Designing a minibinder against a bacterial HIT domain-containing protein

The target is a HIT domain-containing protein from bacteria, with this sequence: MGACKLCSELESRTSAWNQPLFESPNFVALPSLGALIEGWILLVPKRHFISFGAVPGSMLAEMNEFKGFLCSVLGQRYGTATAFEHGPIAAGRTVGCGVDHAHLHLVPLLFDLLAEVSPLLPSGVRWANAGIEECQDAYGRGQDYLYLEQPICSGWIATHDQFGSQLFRRAIATRIGVRDQYNWREYEQLPTVMATMQMVRALVSTGAADGLSGSAA

The starting minibinder is: MKYRSKLDLEEILKEMPIEELEELLEIMKKRREDAKKAGKEQIYKSAKDMVSMTKKAIELKKAEQ

Predicted structure:
Amino acid sequence: MGACKLCSELESRTSAWNQPLFESPNFVALPSLGALIEGWILLVPKRHFISFGAVPGSMLAEMNEFKGFLCSVLGQRYGTATAFEHGPIAAGRTVGCGVDHAHLHLVPLLFDLLAEVSPLLPSGVRWANAGIEECQDAYGRGQDYLYLEQPICSGWIATHDQFGSQLFRRAIATRIGVRDQYNWREYEQLPTVMATMQMVRALVSTGAADGLSGSAA
Amino acid sequence: MKYRSKLDLEEILKEMPIEELEELLEIMKKRREDAKKAGKEQIYKSAKDMVSMTKKAIELKKAEQ
Repeated sequence: MGACKLCSELESRTSAWNQPLFESPNFVALPSLGALIEGWILLVPKRHFISFGAVPGSMLAEMNEFKGFLCSVLGQRYGTATAFEHGPIAAGRTVGCGVDHAHLHLVPLLFDLLAEVSPLLPSGVRWANAGIEECQDAYGRGQDYLYLEQPICSGWIATHDQFGSQLFRRAIATRIGVRDQYNWREYEQLPTVMATMQMVRALVSTGAADGLSGSAA
Repeated sequence: MKYRSKLDLEEILKEMPIEELEELLEIMKKRREDAKKAGKEQIYKSAKDMVSMTKKAIELKKAEQ
């Protein structure tokens, strides 16, 4: 009966996707349940924070190094990763999609996610160039946010009082021709998730990951 | 390696119910054949490995019955 589903899953180890692909002192990388694309992984703090806007600034250097490493892993097999977050400022917000534990999506996309998601935004909402620090500012002002980086470290934020649910996922699903499969609760995509885990296993077992560094960010 | 992986995919498969393994096997066989026809070498190799590991997990579970 945990209040946080991700916290429970990280402790319970009852599902294939609860096994860390990689881990740092304060973060884990997990495969993404509902992955529409192979190579879709999550960067997740071990401690419970509602969104990355709530993550202490003291943890951001570690997060950025780990993100750079994870994107190098994805780059070996899939290509350049796009990062994004649906950023709620409190539990139960629609933008959080029922998962109120910070998770940054890292997905090797072959298209411009910023362009694909922009038509779904409420009227008058605009993107601003941003880093994670701007997510912290929005969180502190009580504004839900959408955040994305394409490429990594080239970030954009949009804020609004009431975003709809799963907007980045909806944009991706539509763009790749599977619009009706955007909802991760209805479409778990286990074979795609397993394929991502096999890629990591293959890299680790051949030692290919030994040459990767966190300095790519 | 700067970051460790604790992933053990073979152990994950070992813990799955046999019904789920049999379903996964059929899906991965189809993925393998589709990738071969499309010339998608990376996907083909990954699916081939998954088929092999899934078959092994099924055999082990049947031997335990």

All structures and binding effects here are computed rather than measured, and they may be mistaken.

Step 1. Gln42His, in the binder's third helix, leaves predicted binding about the same. Glutamine packs against the target's Arg77, and histidine, a polar side chain of similar size, does likewise. The binder's Met1 picks up contacts with target Val204 and Asp210, to no evident benefit. The starting design remains the parent sequence, on which the next edit is made.

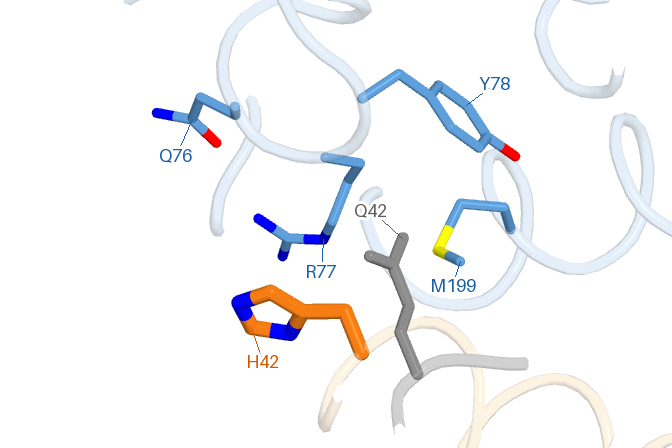
Gln42His near target Gln76, Arg77, Tyr78 and Met199, with the old side chain in gray, the new one in orange and the target's residues in blue. The close-ups each come from a single predicted structure, whose polar contacts are dashed; only those that persist from model to model count as bonds in the text.

Step 2. With Ile27Val, in the second helix, the modelled interface is essentially unchanged. Valine is one carbon shorter than isoleucine but still rests on the target's Pro191, which suggests that either branched hydrophobic residue can cover this ring. Ile27 stays.

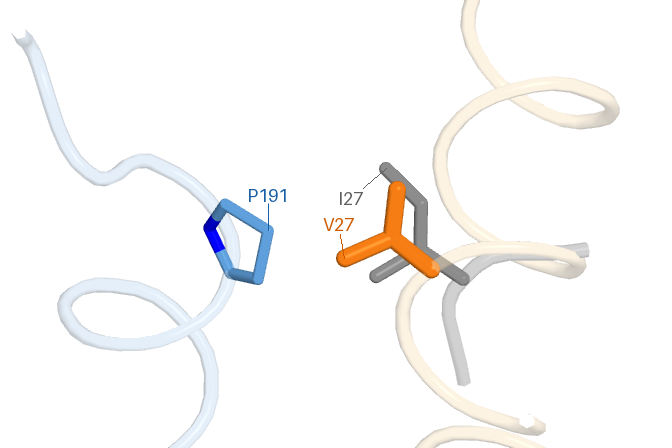
Ile27Val beside target Pro191.

Step 3. Met1Ile + Leu7Ser + Arg31Val is predicted to bind far more weakly. In the parent sequence, Met1 and Leu7 of the N-terminal loop lie on hydrophobic target residues: Met1 on Phe22, and Leu7 on Leu21, Met197 and Val200. Arg31, in the second helix, forms a salt bridge with target Glu38. The variant cannot be placed reliably on the target. Losing leucine's bulk or arginine's charge could each be costly, but the edits cannot be separated, and all are dropped.

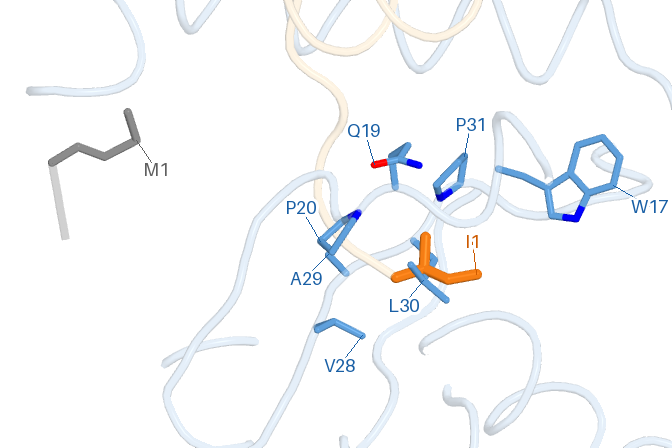
Met1Ile, with the variant overlaid on the earlier design's pose, and target Trp17, Gln19, Pro20, Val28, Ala29, Leu30 and Pro31.

Step 4. Met50Ile, in the third helix, is expected to give a stronger binder. Both side chains pack on the target's helical residues Met194 and Gln198, and the binder's Leu7 now also reaches target Arg201. The contacts say little about the gain, though a branched residue may have less freedom to lose on binding than flexible methionine. Ile50 enters the parent sequence.

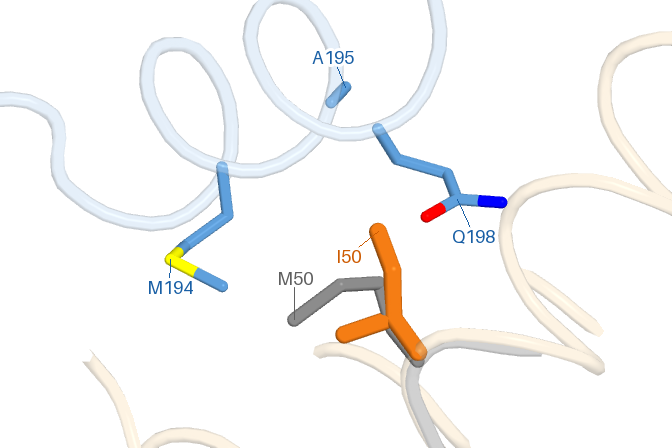
Met50Ile among target Met194, Ala195 and Gln198.

Step 5. On making Glu10Asp + Ser46Gly + Ile50Leu, the modelled interface improves. In the first helix, Asp10 preserves the salt bridge to target Arg201 with a shorter side chain. In the third, Gly46 only grazes target Gln198, much as serine did, and Leu50 keeps isoleucine's packing on Met194 and Gln198. Binder Ile12 gains contact with target Met194, while binder Met28 leaves Pro191. No single edit can be credited from this comparison, and all three are carried forward.

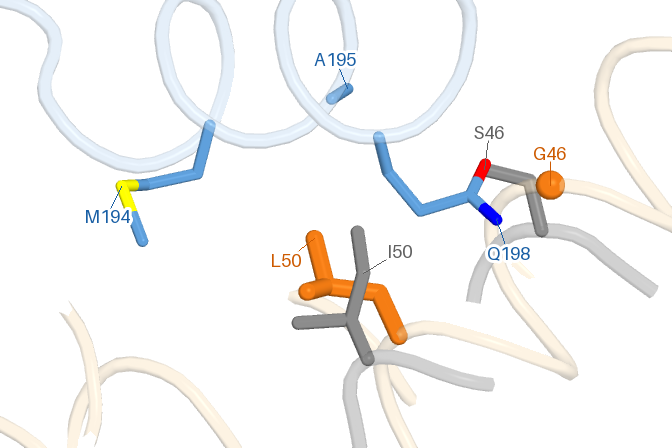
Ile50Leu and Ser46Gly near target Met194, Ala195 and Gln198.

Step 6. Leu9Phe, in the first helix, is predicted to bind more weakly. Phenylalanine touches the same target residues as leucine (Met194, Met197, Gln198 and Arg201), but the neighbouring binder residue Asp10 loses its salt bridge to Arg201. The larger ring may crowd the arginine out of position, a cost that renewed packing of binder Met28 on target Pro191 apparently does not repay. Leu9 is retained.

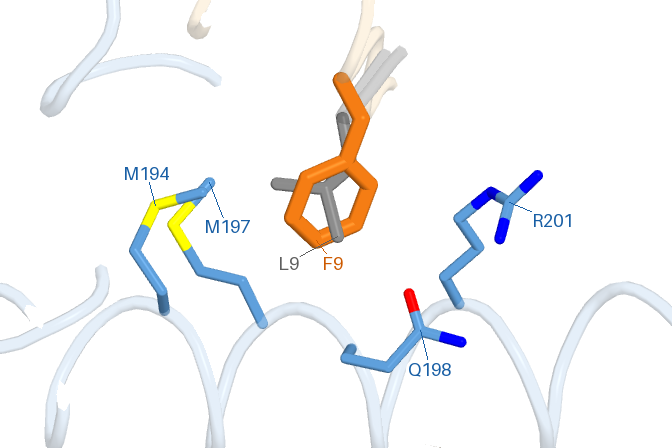
Leu9Phe against target Met194, Met197, Gln198 and Arg201.

Step 7. Met1Tyr + Tyr3Ile + Lys6Arg, all in the N-terminal loop, is expected to be a weaker binder. Tyr1 leaves methionine's hydrophobic site at target Phe22, Val204 and Ala209, moving to Ser24, Pro25 and Glu62 and hydrogen bonding to Glu65. The binder's Lys2 loses its salt bridge to that same glutamate, perhaps through competition. Ile3 still meets the target's Phe22, Phe66 and Phe69 but misses Ser24. Arg6 no longer sits close to the like-charged target Arg13, yet it also gives up lysine's salt bridge with Glu23. Any of these losses could matter, and the parent sequence stands.

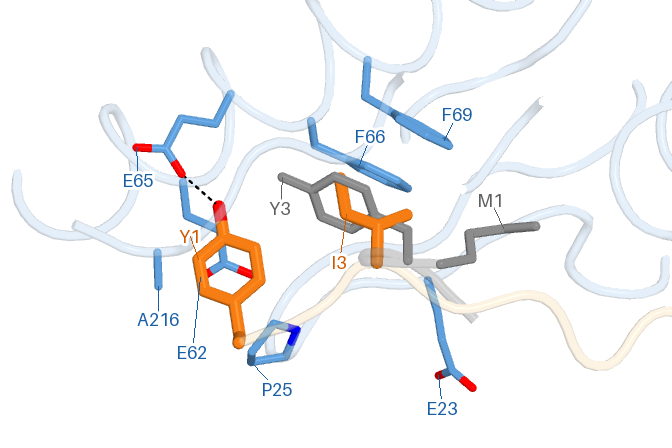
Tyr3Ile and Met1Tyr with target Glu23, Pro25, Glu62, Glu65, Phe66, Phe69 and Ala216.

Step 8. Ile43Phe, in the third helix, is predicted to bind more tightly. Isoleucine hardly reaches the target's Glu38, whereas phenylalanine packs on both Glu38 and Tyr78, probably filling space that was left empty. The binder's Arg31 trades its salt bridge with Glu38 for packing on target Pro191, so that charge pair appears dispensable. Binder Met1 also gains contact with target Phe69. Phe43 is adopted.

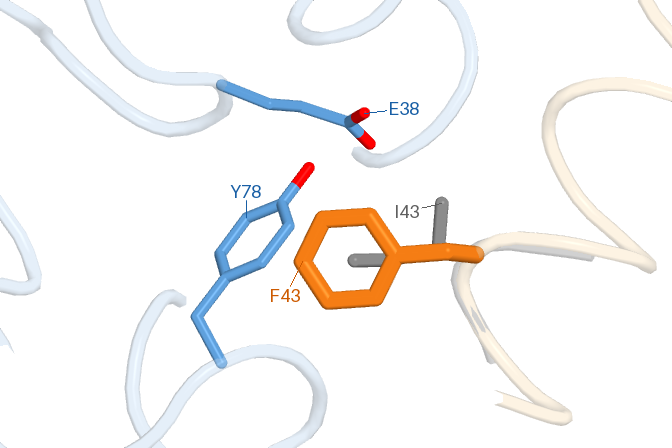
Ile43Phe beside target Glu38 and Tyr78.

Step 9. With Leu50Ile, the modelled interface deteriorates sharply. This third-helix isoleucine touches target Ala195 and Gln198 as well as leucine's partner Met194, and binder Asp49 gains a hydrogen bond to Gln198. Far away, binder Met1 loses target Phe69 and Ala209. The local contacts do not explain the result; leucine's shape, or its greater preference for helices, may suit the site better. Isoleucine outdid methionine earlier but falls short of leucine in this background, so Leu50 stays.

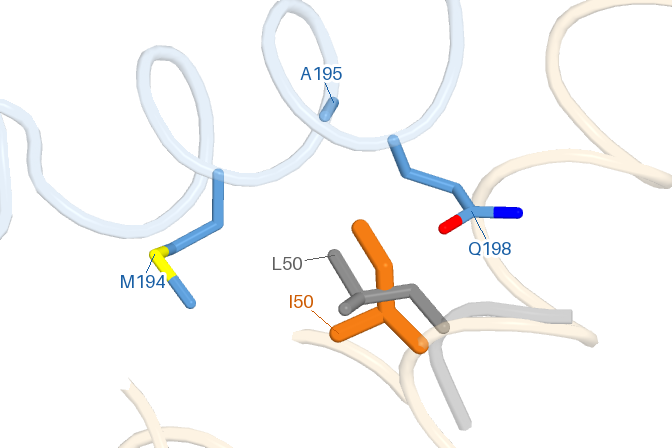
Leu50Ile near target Met194, Ala195 and Gln198.

Step 10. Arg4Ala + Arg31His + Gln42Phe is expected to be a much weaker binder. In the loop, Ala4 keeps the backbone hydrogen bond to target Glu23, which needs no particular side chain. In the second helix, His31 still packs on target Pro191 but lacks arginine's hydrogen bond to Thr192. In the third, Phe42 spreads over target Arg77, Tyr78 and Met199, while glutamine's backbone hydrogen bond to Arg77 disappears. The lost polar contacts are plausible causes, though neither is isolated. None of the edits is kept.

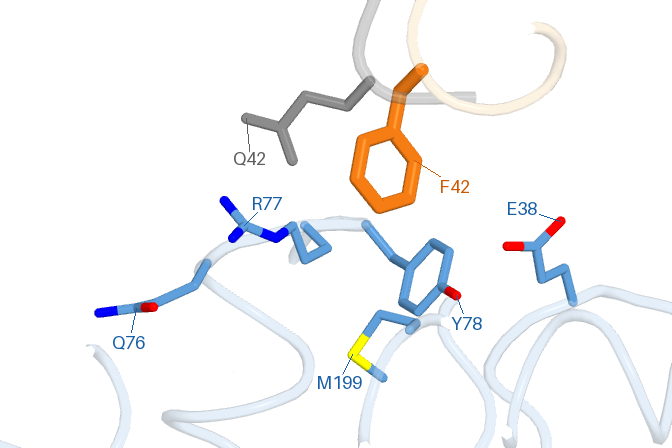
Gln42Phe with target Glu38, Gln76, Arg77, Tyr78 and Met199.

Step 11. After Leu24Phe, in the second helix, the binder is predicted to bind more weakly. The ring packs on target Pro191 and Met194 just as leucine does, but the binder's Leu50 slips from Met194 toward Ala195 and Gln198. Extra bulk may be displacing a useful neighbour, and a new hydrogen bond from binder Asp49 to Gln198 does not make up for it. The parent sequence keeps Leu24.

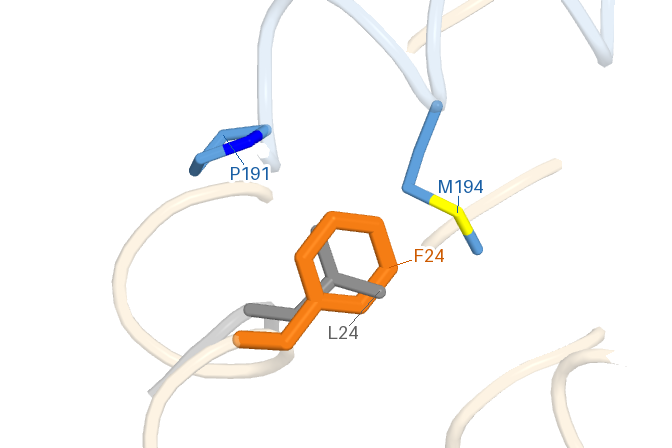
Leu24Phe against target Pro191 and Met194.

Step 12. Met53Gln, in the third helix, makes the modelled interface deteriorate greatly. Methionine packs against the target's Arg201, whereas glutamine finds no lasting contact. The two are similar in length, so polarity is the likely difference: arginine has a hydrocarbon stem that a nonpolar side chain can cover, while an amide tends to favor water. Met53 is kept.

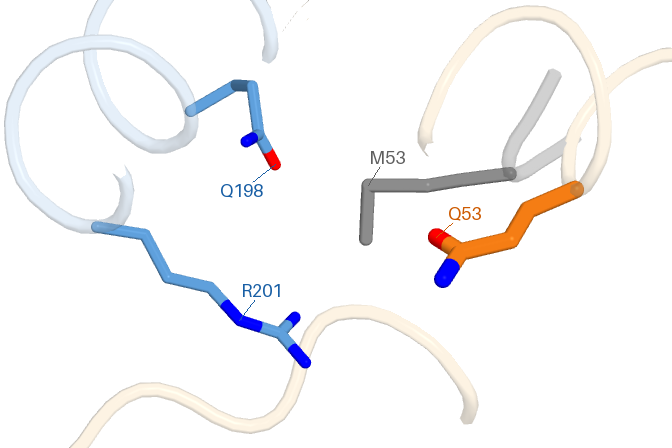
Met53Gln near target Gln198 and Arg201.

Step 13. Arg31Leu, in the second helix, is predicted to bind much more weakly. Arginine lies along the target's Pro191 and hydrogen bonds to Thr192; leucine holds on to neither. Binder Met1 and Ile12 also lose target Phe69 and Gln19, respectively. The site seems to call for both reach and a polar tip, which fits the poor showing of the variants carrying valine or histidine here. Arg31 remains.

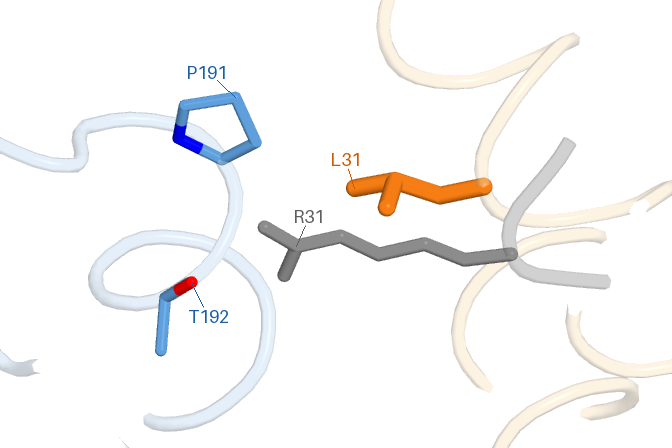
Arg31Leu beside target Pro191 and Thr192.

Step 14. Gly46Ser, in the third helix, is expected to produce a stronger binder. Glycine only brushes target Arg77 and Gln198, whereas serine hydrogen bonds to Glu38 and packs on Ala195. Serine made no such bond before step 5, so its value may depend on surroundings that have since changed, including binder Phe43. Elsewhere, binder Lys6 gains a backbone hydrogen bond with target Pro20, binder Met28 returns to Pro191, and binder Met16 replaces Leu9 and Ile12 on Met194. Ser46 rejoins the parent sequence.

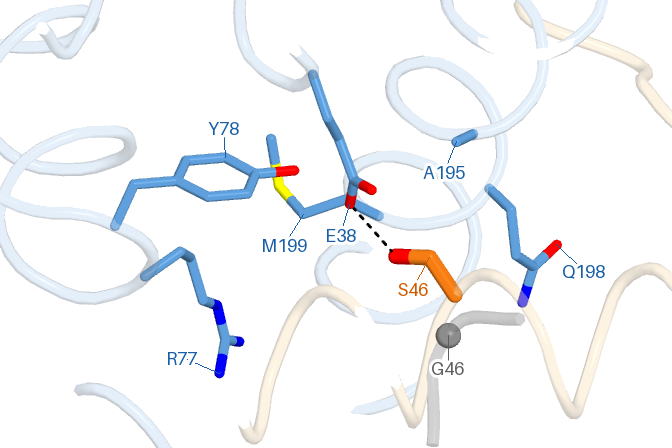
Gly46Ser among target Glu38, Arg77, Tyr78, Ala195, Gln198 and Met199.

Step 15. With Gln42Arg + Asp49His, both in the third helix, the modelled interface deteriorates severely. Gln42 by now packs on target Arg77, Tyr78 and Met199; arginine replaces this with a hydrogen bond to the backbone of Arg77, and brings a positive charge near another. His49 still touches target Gln198 but loses aspartate's hydrogen bond to it. Binder Lys6 also lets go of target Pro20 and Glu23, and binder Met16 of Met194. Either edit could be responsible, and both are discarded.

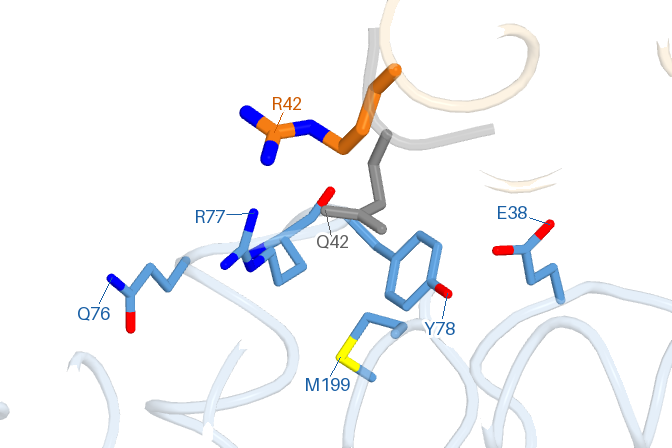
Gln42Arg with target Glu38, Gln76, Arg77, Tyr78 and Met199.

Step 16. Met1Arg + Tyr3Gln + Met53Phe is expected to be a far weaker binder. In the loop, Met1 covered target Phe22 and Val204, and Tyr3 covered Phe22, Ser24, Phe66 and Phe69; their polar replacements settle on nothing. In the third helix, Phe53 meets target Gln198 instead of Arg201. The binder shifts position, and its Lys2, Arg4 and Ser5 lose their links to target Glu65, Glu23 and Leu21. Hydrophobic packing may be what holds this loop down, although Phe53 could share the blame. The parent sequence is unchanged.

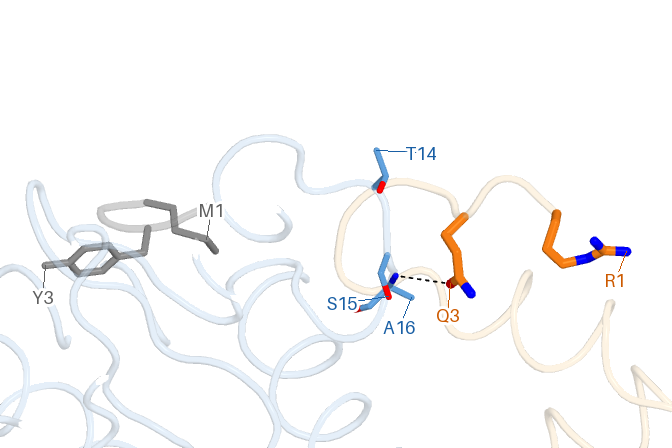
Tyr3Gln and Met1Arg, with the old binder overlaid on the new pose, and target Thr14, Ser15 and Ala16.

Step 17. Ile12Leu + Leu13Ile, in the first helix, is predicted to bind more tightly. Each residue keeps its predecessor's target partners: Ala16, Gln19 and Met197 for Leu12, and Met194 for Ile13. In the binder's loop, Tyr3 gains packing on target Glu23 and Leu7 on Gln19. Moving the branch points may let the helix and loop sit more snugly, but the two edits are not tested apart. Both are carried forward.

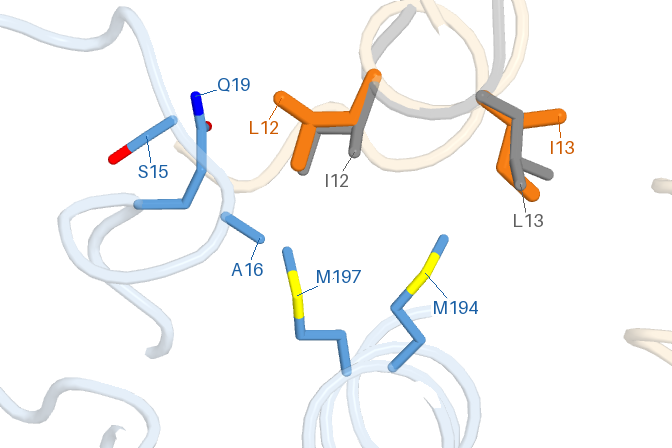
Ile12Leu and Leu13Ile near target Ser15, Ala16, Gln19, Met194 and Met197.

Step 18. For Asp10Leu, in the first helix, the modelled interface deteriorates markedly. Aspartate forms a salt bridge with target Arg201, while uncharged leucine scarcely contacts it. Binder Leu7 also loses target Gln19 and Val200, and binder Tyr3 loses Glu23, although some packing appears elsewhere. Since both glutamate and aspartate make the bridge, the negative charge is probably what counts. Asp10 stays.

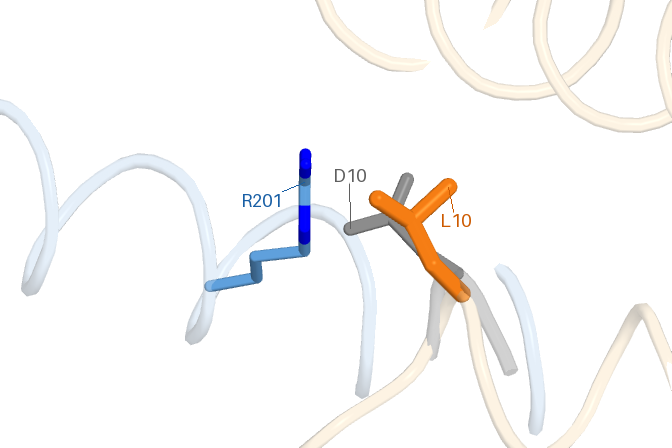
Asp10Leu beside target Arg201.

The best design overall comes from step 17. It differs from the start by Glu10Asp + Ile12Leu + Leu13Ile + Ile43Phe + Met50Leu, is predicted to bind far more tightly, and has a confidently modelled interface.

Its sequence is: MKYRSKLDLDELIKEMPIEELEELLEIMKKRREDAKKAGKEQFYKSAKDLVSMTKKAIELKKAEQ

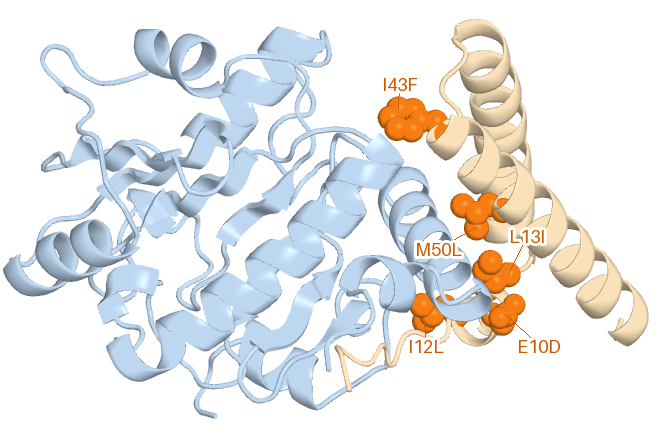
The whole final complex, with the target in pale blue, the binder in pale orange and the side chains that differ from the start as orange spheres.

The predictions favor a binder that covers the target's helix from Pro191 to Arg201 with aliphatic side chains, at binder positions 7, 9, 12, 13, 24, 27 and 50. Leucine is preferred to phenylalanine at 9 and 24, and to isoleucine at 50, while 27 accepts valine. The target's Arg201 is best met by both an acid at binder position 10 and methionine at 53. An aromatic ring pays off at 43, where it reaches target Glu38 and Tyr78.

The favored polar contacts run from binder Arg31 to target Thr192 and from binder Ser46 to target Glu38. Evidence from combined edits also supports keeping binder Gln42 and Asp49, and keeping the N-terminal loop along the target's Leu21 to Glu23 strand, with Tyr3 on the phenylalanine cluster and Lys2 and Lys6 paired with target Glu65 and Glu23. The predictions argue against polar replacements for the hydrophobic anchors, leucine in place of the charged residues at 10 and 31, and added bulk where leucine already fits.